# Editing a nanobody against an acylphosphatase

The target was acylphosphatase from Nitrososphaeria: MNDLDWNKDGQIKVRVHIIVKGKVQGVYFRQNAQRVCNGYGVTGWVRNMEDGSVETILEGDKNSVEDAISWFKVGPPSAHVEKIELRYDRYSGEFQDFKINY

The starting nanobody, numbered sequentially along its chain, was: EVQLVESGGGLVQAGGSLRLFCAASGFTLSNYLAAWLRQAPGKRREWVALIFRFGGTNYADSVKDRFTISRDNAKNTVSLQMNSLKPEDTAIYFCARISATSGPLWGQGTQVTVSS

Here is the predicted structure of the unmutated complex.
């Protein structure tokens, strides 16, 4: 784990793939995720999976993305997040906003 | 040595107010998402208020406009002002530090009891 350059510089761009498990569908998770990510300037998308989980891709400044990740661990008030699975990927810059995919 | 300690709980009449405090030691609380959660008897723990590292806040619908979360960076504390309290606000209230990379850190909780 090479945190030194990443942790010192809030200008580092990251991409994170997240799977959120628990009682996370039918609770306005995607709508709240969009609001939170827009507030941080985090781009990407969020969708419901057929297995009941929520999948999301986040891109942005490391600090902003990590704040968003912290929210995904909590979710909206009606949700019960049991587990999240994370993978950091190379930043692509392909997104202009944060969208809900249906 | 890393811990969160809640205080300010107690018995209060419906319609009254309380202010809860969460003191962090061993780390800088303002580097994290901080939360107040509560657990009523027989229920799951639910969050009620969040304060983000940038200072933005978010509230559960059930407490919106009655509760205010705030942070005092100089004292390394987070507080929860609770106004217009209702019997259904009765719960153990917990402070939490939430991190992208590690599990949450919890305090021991403080009891709030609202009598009718």
């Amino acid at each position: 784990m090479n945190d030194l350059d990443w942790n010192k510089d809030g200008q580092i761009k990251v991409r994170v793939h997240i799977i959120v498990k628990g009682k996370v569908q039918g609770v306005y998770f995607r709508q709240n995720a969009q609001r939170v990510c827009n507030g941080y300037g985090v781009t990407g998308w969020v969708r419901n999976m057929e297995d009941g989980s929520v999948e999301t891709i986040l891109e942005g400044d490391k600090n902003s993305v990590e704040d968003a990740i912290s929210w995904f661990k909590v979710g909206p008030p009606s949700a019960h997040v049991e587990k999240i699975e994370l993978r950091y990927d190379r930043y692509s810059g392909e997104f202009q906003d944060f969208k809900i995919n249906y | 040595e890393v811990q969160l300690v809640e205080s300010g709980g107690g018995l209060v009449q419906a319609g009254g107010s309380l202010r809860l405090f969460c003191a962090a030691s061993g780390f800088t609380l303002s580097n994290y998402l901080a939360a107040w959660l509560r657990q009523a008897p027989g229920k799951r723990r639910e969050w009620v208020a969040l304060i983000f590292r940038f200072g933005g806040t978010n509230y559960a619908d059930s407490v919106k406009d009655r509760f205010t979360i705030s942070r005092d960076n100089a004292k390394n504390t987070v507080s929860l002002q609770m106004n217009s309290l209702k019997p259904e606000d009765t719960a153990i209230y917990f402070c939490a530090r939430i991190s992208a990379t590690s599990g949450p850190l919890w305090g021991q909780g403080t009891q709030v009891t609202v009598s009718s």

Every structure and outcome here was computed, and none was confirmed by experiment.

## Leu33→Met/Ser99→Trp

We began with two edits at once. The binder's Leu33, in CDR1, rested against target Ser70, and its Ser99, in CDR3, made a backbone hydrogen bond to target Lys73.

For this pair, the predicted verdict on binding was unfavorable, and we kept the starting design as the current lead. The mutant could not be placed reliably on the target, and neither edit could be singled out as the cause.

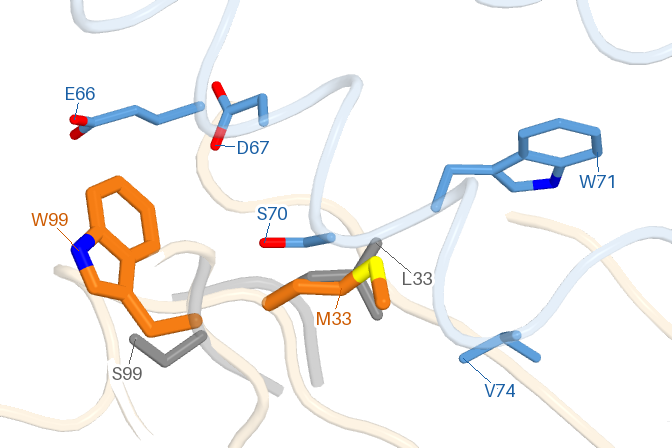
Leu33→Met/Ser99→Trp near target Glu66, Ser70 and Trp71, with old side chains gray, new ones orange and target residues blue. Here and below, any dashes link polar atoms that lie close in one sampled model; only those that persist from model to model count as bonds in the text.

## Leu50→Phe/Arg53→His

Both of these edits lay in CDR2. Leu50 grazed target Trp71 and Val74, while Arg53 lay against target Asn63 and formed a salt bridge with Asp67.

The pair was evaluated for binding, and the computed call was unfavorable. No trustworthy complex emerged. Histidine is shorter than arginine and mostly uncharged, so it may have broken the bridge, though the phenylalanine could also have contributed.

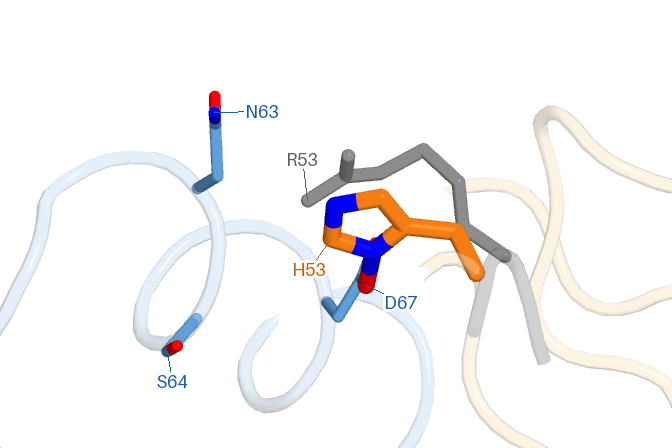
Arg53→His beside target Asn63, Ser64 and Asp67.

## Phe52→Gly/Ala100→Pro

In CDR2, Phe52 leaned on target Tyr40 and Trp71. In CDR3, Ala100 touched target Glu66 and Ile69, and its backbone hydrogen-bonded to Ser70 and Lys73.

All told, this mutant was predicted to bind more weakly, and its placement was uncertain. Glycine removes an aromatic ring and proline removes a backbone NH, so either edit could have been responsible.

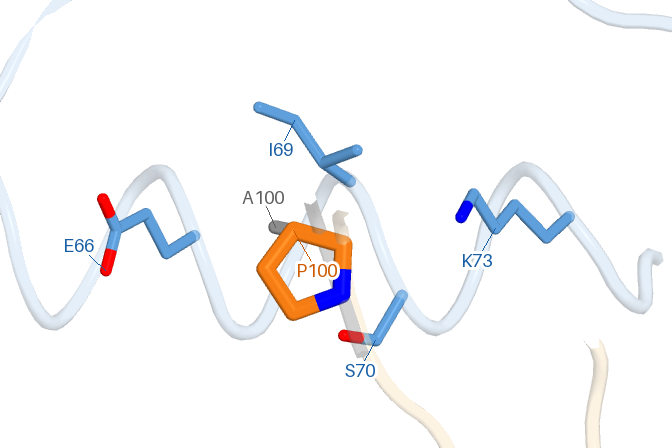
Ala100→Pro beside target Glu66, Ile69, Ser70 and Lys73.

## Arg53→Leu

Next came a single edit to the binder's Arg53, the residue that touched target Asn63 and paired with Asp67.

With Arg53→Leu applied, modelled binding was reduced, and the starting design remained the current lead. There was no dependable structure to inspect, but leucine cannot form a salt bridge and probably left the aspartate without its partner.

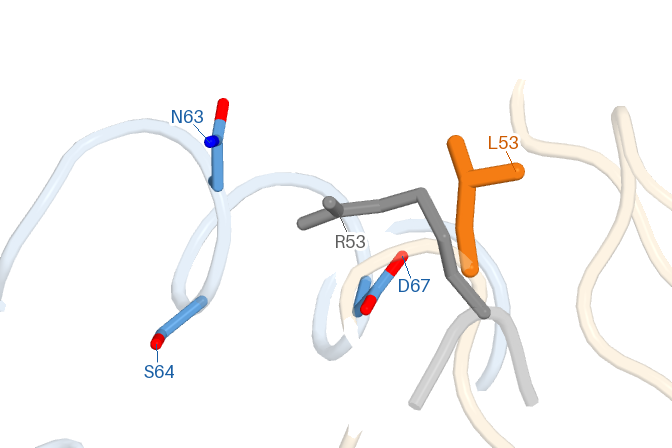
Arg53→Leu beside target Asn63, Ser64 and Asp67.

## Phe54→Arg

One step along CDR2, Phe54 held its ring against Asp67, on a target helix.

On the matter of Phe54→Arg, predicted binding improved, and this mutant became the current lead. The arginine formed a salt bridge with Asp67, hydrogen-bonded to target Ser64, and lay against Ser64 and Tyr40. The binder's Arg53 gave up its packing on target Asn63 but gained a bridge to Glu66. A positive, hydrogen-bonding group presumably suited this acidic patch better than a nonpolar ring.

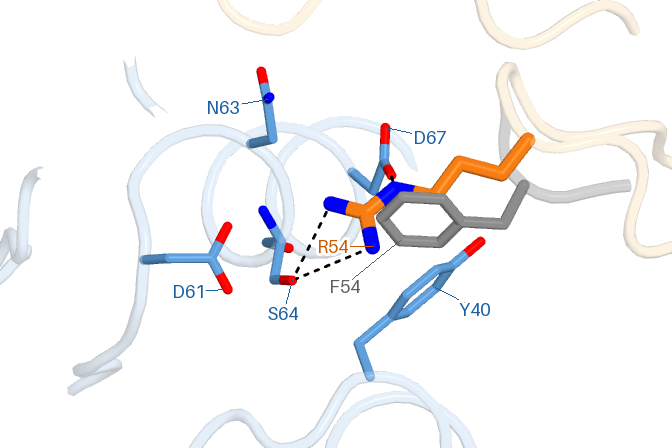
Phe54→Arg among target Tyr40, Ser64 and Asp67.

## Arg54→Ser

We then replaced that arginine, which reached target Tyr40, Ser64 and Asp67, with serine.

The computation gave weaker binding, so Arg54 stayed. Serine only brushed Tyr40. Although polar, it was probably too short to make the hydrogen bond, and it had no charge for the bridge.

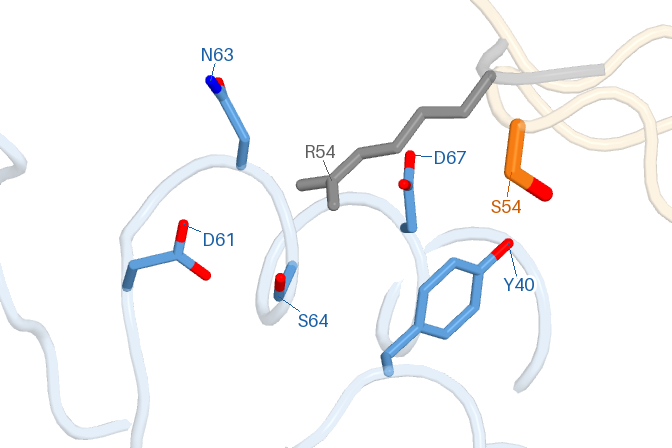
Arg54→Ser among target Tyr40, Ser64 and Asp67.

## Arg53→Thr

In the current lead, Arg53 bridged to both Glu66 and Asp67 of the target and hydrogen-bonded to the backbone of Asn63.

Looking at Arg53→Thr, the predicted verdict was strongly unfavorable. The mutant found no convincing position on the target. A short, neutral side chain seemed unable to stand in for one that served two carboxylates.

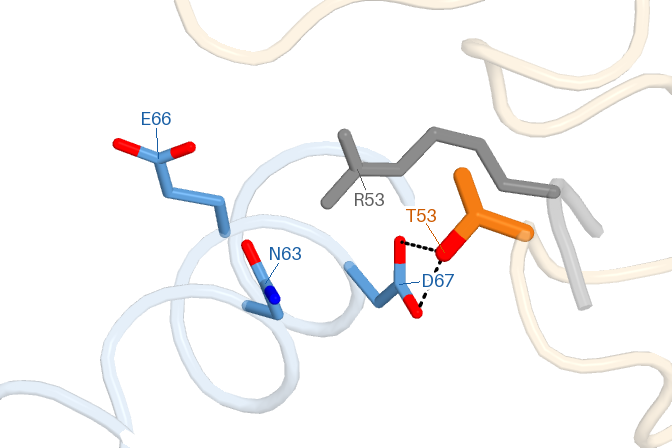
Arg53→Thr beside target Asn63, Glu66 and Asp67.

## Arg53→Tyr

Tyrosine was tried in place of the same arginine, with its links to target Asn63, Glu66 and Asp67.

This mutant was evaluated, and the computed call was decidedly unfavorable. Its binding geometry was unresolved. Tyrosine is large and can donate a hydrogen bond, but those traits apparently did not replace a charged guanidinium group.

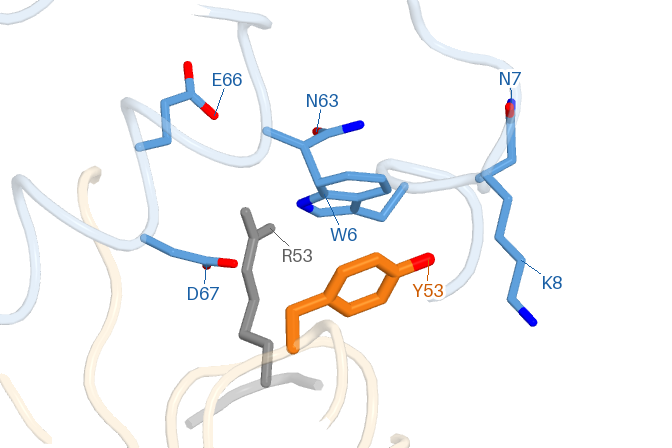
Arg53→Tyr with target Trp6, Asn63, Glu66 and Asp67.

## Arg54→Tyr

Back at binder position 54, tyrosine replaced the arginine that touched target Tyr40 and bonded to Ser64 and Asp67.

All told, the mutant was expected to bind more weakly. Tyr54 kept only the Tyr40 contact, and the neighboring Arg53 lost its bridge to target Glu66 while settling against Asp67. The binder's Arg44 no longer sat near the like-charged target Lys23, but that relief seemingly did not offset the missing polar bonds.

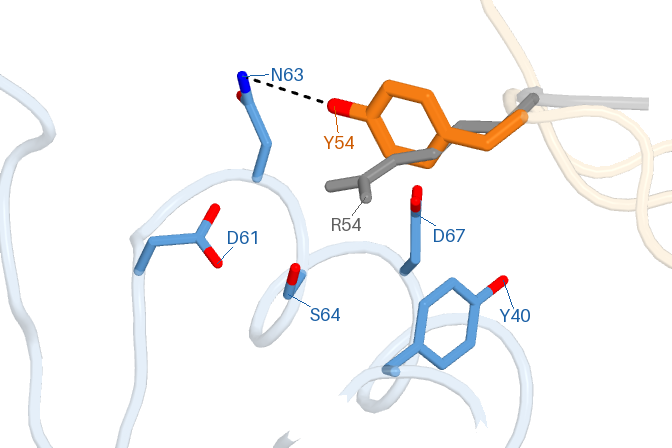
Arg54→Tyr among target Tyr40, Ser64 and Asp67.

## Arg53→Pro

Here proline replaced the binder's Arg53, partner to target Glu66, Asp67 and the Asn63 backbone.

With this edit applied, predicted binding was sharply reduced, and no credible complex formed. Proline offers neither charge nor a hydrogen-bond donor, and its ring may also have strained CDR2.

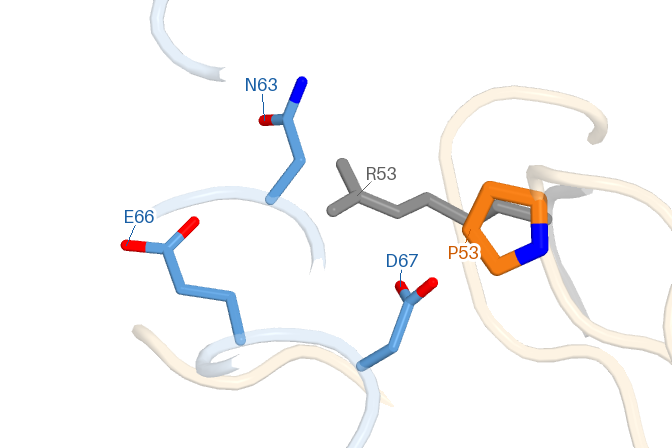
Arg53→Pro beside target Asn63, Glu66 and Asp67.

## Leu33→Ala

We returned to CDR1, where Leu33 rested on Ser70 of the target helix.

As for Leu33→Ala, modelled binding suffered badly, and the current lead stood. The mutant could not be docked with confidence. The leucine's contact had looked modest, but trimming it to a methyl group probably left a gap against the helix.

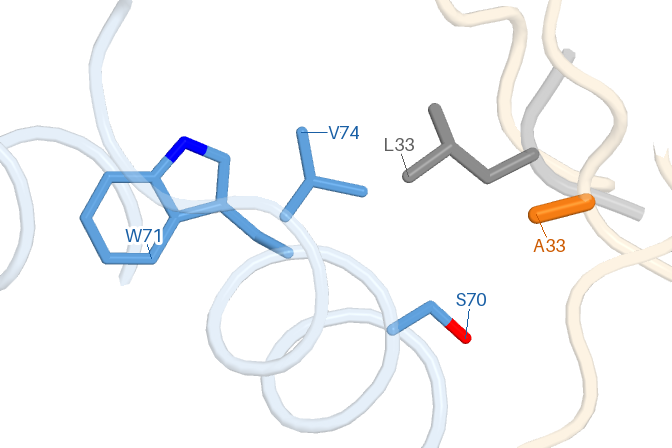
Leu33→Ala facing target Ser70, Trp71 and Val74.

## Leu33→Met

The same leucine, lying on target Ser70, was now changed to methionine with no accompanying edit.

The computation gave tighter binding, and this mutant became the current lead. Met33 kept Ser70 and also reached target Trp71 and Val74. Elsewhere, the binder's Arg54 picked up target Trp6, and its Arg44 was no longer close to target Lys23. A longer, flexible nonpolar chain likely filled the space better. The earlier loss with Leu33→Met/Ser99→Trp may therefore have reflected the tryptophan, the combination, or the absence of Arg54.

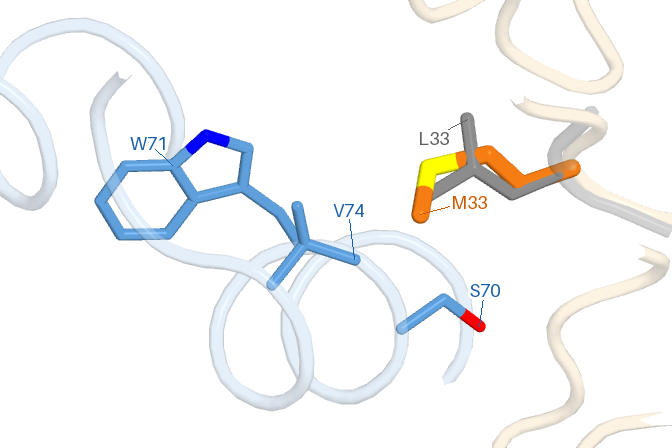
Leu33→Met facing target Ser70, Trp71 and Val74.

## Arg53→Lys

By now the binder's Arg53 touched target Trp6, hydrogen-bonded to the Asn63 backbone and bridged to Asp67. Lysine carried the same charge.

For Arg53→Lys, the predicted verdict was strongly unfavorable. Lys53 retained the Asp67 bridge but neither of the other contacts, and the binder's Arg54 also lost Trp6. Charge alone thus seemed insufficient. Arginine's broad, flat tip can hydrogen-bond in several directions, which probably explained why every replacement here fell short.

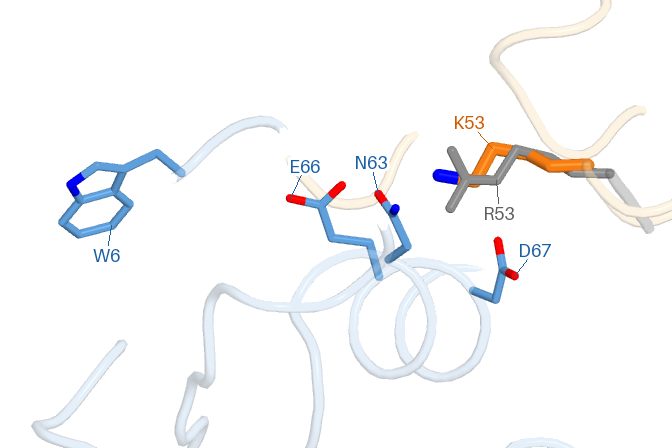
Arg53→Lys with target Trp6, Asn63, Glu66 and Asp67.

## Ala34→Val/Pro104→Ile

Neither Ala34, in CDR1, nor Pro104, in CDR3, made lasting contact with the target.

The pair was evaluated, the computed call was favorable, and both edits entered the current lead. The new residues also stayed off the target, and the binder's Arg54 lost its contact with target Trp6. The contacts did not explain the gain. Internal packing or loop shape may have changed, but neither edit could be credited alone.

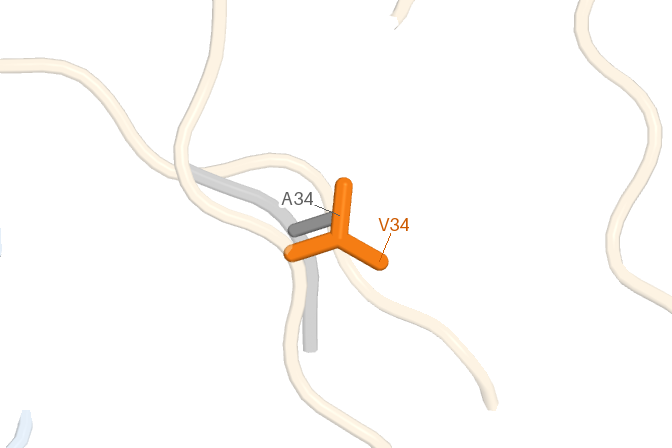
Ala34→Val, with no target residue near enough to be drawn.

## Arg54→Lys

Lysine was then tried for the binder's Arg54, which lay on target Tyr40, hydrogen-bonded to Ser64 and bridged to Asp67.

All told, this mutant was predicted to bind more weakly. Lys54 kept Tyr40 but made neither polar bond, and the binder's Leu50 slipped off target Val74. Again, arginine's reach and geometry appeared to matter beyond its charge.

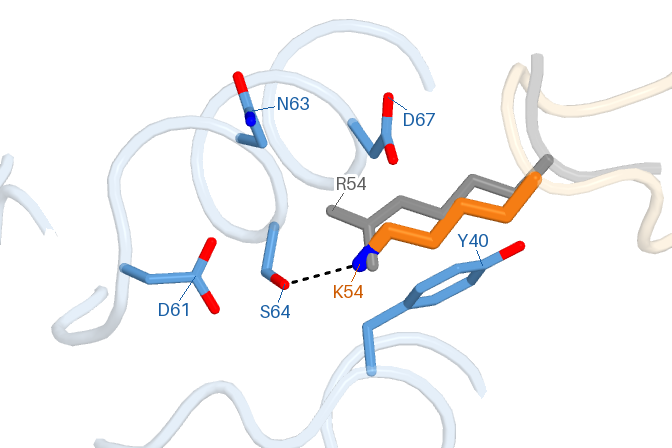
Arg54→Lys among target Tyr40, Ser64 and Asp67.

## Ala100→Ile

In CDR3, Ala100 sat against target Glu66 and Ile69, with backbone hydrogen bonds to Ser70 and Lys73.

With Ala100→Ile applied, expected binding was reduced, so the alanine stayed. Isoleucine still touched Glu66 and Ile69, but both backbone bonds disappeared. The branched side chain probably held the loop away from the helix, and new contacts from both CDR2 arginines to target Trp6 did not make up for it.

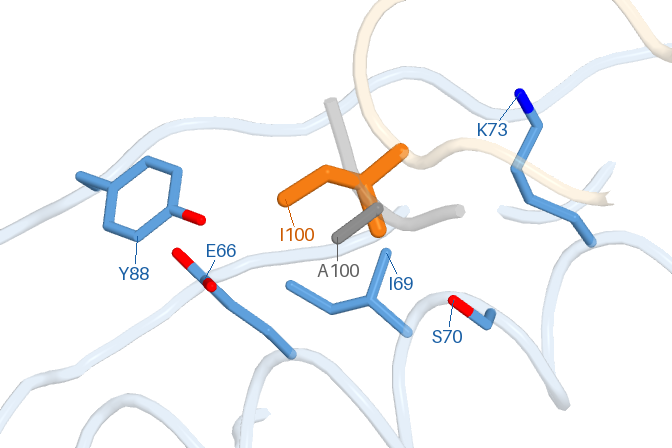
Ala100→Ile beside target Glu66, Ile69, Ser70 and Lys73.

## Arg54→Leu

Leucine next replaced the binder's Arg54, with its ties to target Tyr40, Ser64 and Asp67.

In this case predicted binding suffered heavily. Leu54 touched Tyr40 and Asp67, its backbone hydrogen-bonded to Asp67, and the binder's Phe52 gained target Val36. Yet the salt bridge and the Ser64 bond were gone. Pressing a nonpolar group against a carboxylate likely cost more than the new contacts returned.

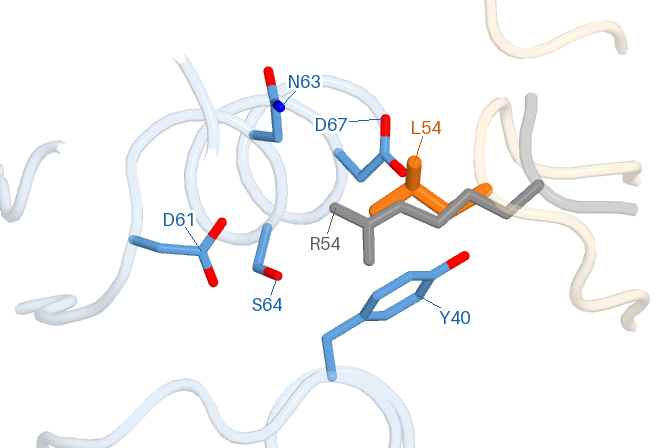
Arg54→Leu among target Tyr40, Ser64 and Asp67.

## Asn58→Leu

Further along CDR2, Asn58 only skimmed target Trp71.

The computation gave tighter binding, and Leu58 joined the current lead. The leucine made glancing contact with target Val36 as well as Trp71. A nonpolar side chain may have suited these hydrophobic neighbors, although such light contacts offered only a partial explanation.

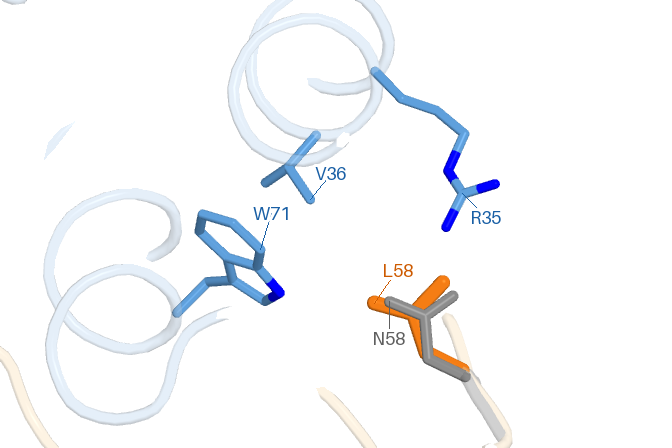
Asn58→Leu near target Arg35, Val36 and Trp71.

## Ser99→Trp/Thr101→Tyr

In CDR3, the backbone of Ser99 hydrogen-bonded to target Lys73, and Thr101 lightly touched Glu66 and Lys73.

Looking at this pair, the predicted verdict was neutral, and the current lead was kept. Trp99 preserved the backbone bond and lay on Glu66. Tyr101 hydrogen-bonded to target Glu66 and Tyr88 and rested against both, as well as Leu86, while the binder's Ile98 gained target Val74. Why these added contacts brought no clear benefit was not evident.

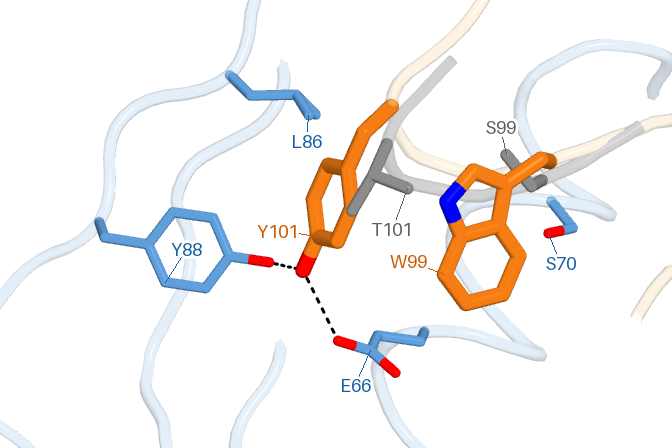
Ser99→Trp/Thr101→Tyr near target Glu66, Ser70, Leu86 and Tyr88.

## What the predictions favored

The overall best design carried Leu33→Met/Ala34→Val/Phe54→Arg/Asn58→Leu/Pro104→Ile. It was predicted to bind far better than the start, with a confidently modelled interface.

Its sequence was: EVQLVESGGGLVQAGGSLRLFCAASGFTLSNYMVAWLRQAPGKRREWVALIFRRGGTLYADSVKDRFTISRDNAKNTVSLQMNSLKPEDTAIYFCARISATSGILWGQGTQVTVSS

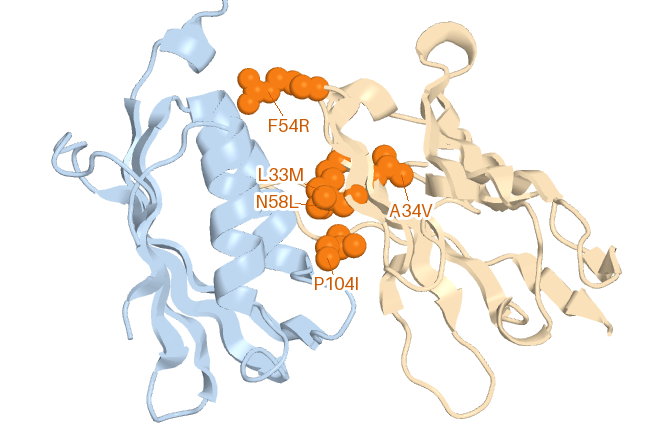
The final complex, with the target pale blue, the binder pale orange and side chains that differ from the start as orange spheres.

Above all, the predictions favored arginines at binder positions 53 and 54, facing the acidic part of the target helix. Arg53 engaged target Glu66, Asp67 and the Asn63 backbone, while Arg54 engaged Tyr40, Ser64 and Asp67. Every alternative tried was predicted to bind less well, including lysine.

Beside that patch, the models favored nonpolar side chains: methionine at binder position 33 against target Ser70 and Trp71, and leucine at 58 near Val36 and Trp71. Val34 and Ile104 helped as a pair without steadily touching the target.

Other contacts were retained without being tested singly. The binder's Phe52 lay on target Tyr40 and Trp71, Leu50 on Val74, and Ile98 on Ser70 and Lys73. From the framework, Trp47 covered target Val74, Pro76 and Pro77 and bonded to the Gly75 backbone, while Ala60 touched Pro77.

In CDR3, the predictions favored a small residue at 100, with the backbone of binder residues 99, 100 and 102 close enough to hydrogen-bond to target Ser70 and Lys73. They argued against replacing either CDR2 arginine, shrinking position 33 or adding branched bulk at 100, and they showed no clear reward for placing aromatics at both 99 and 101.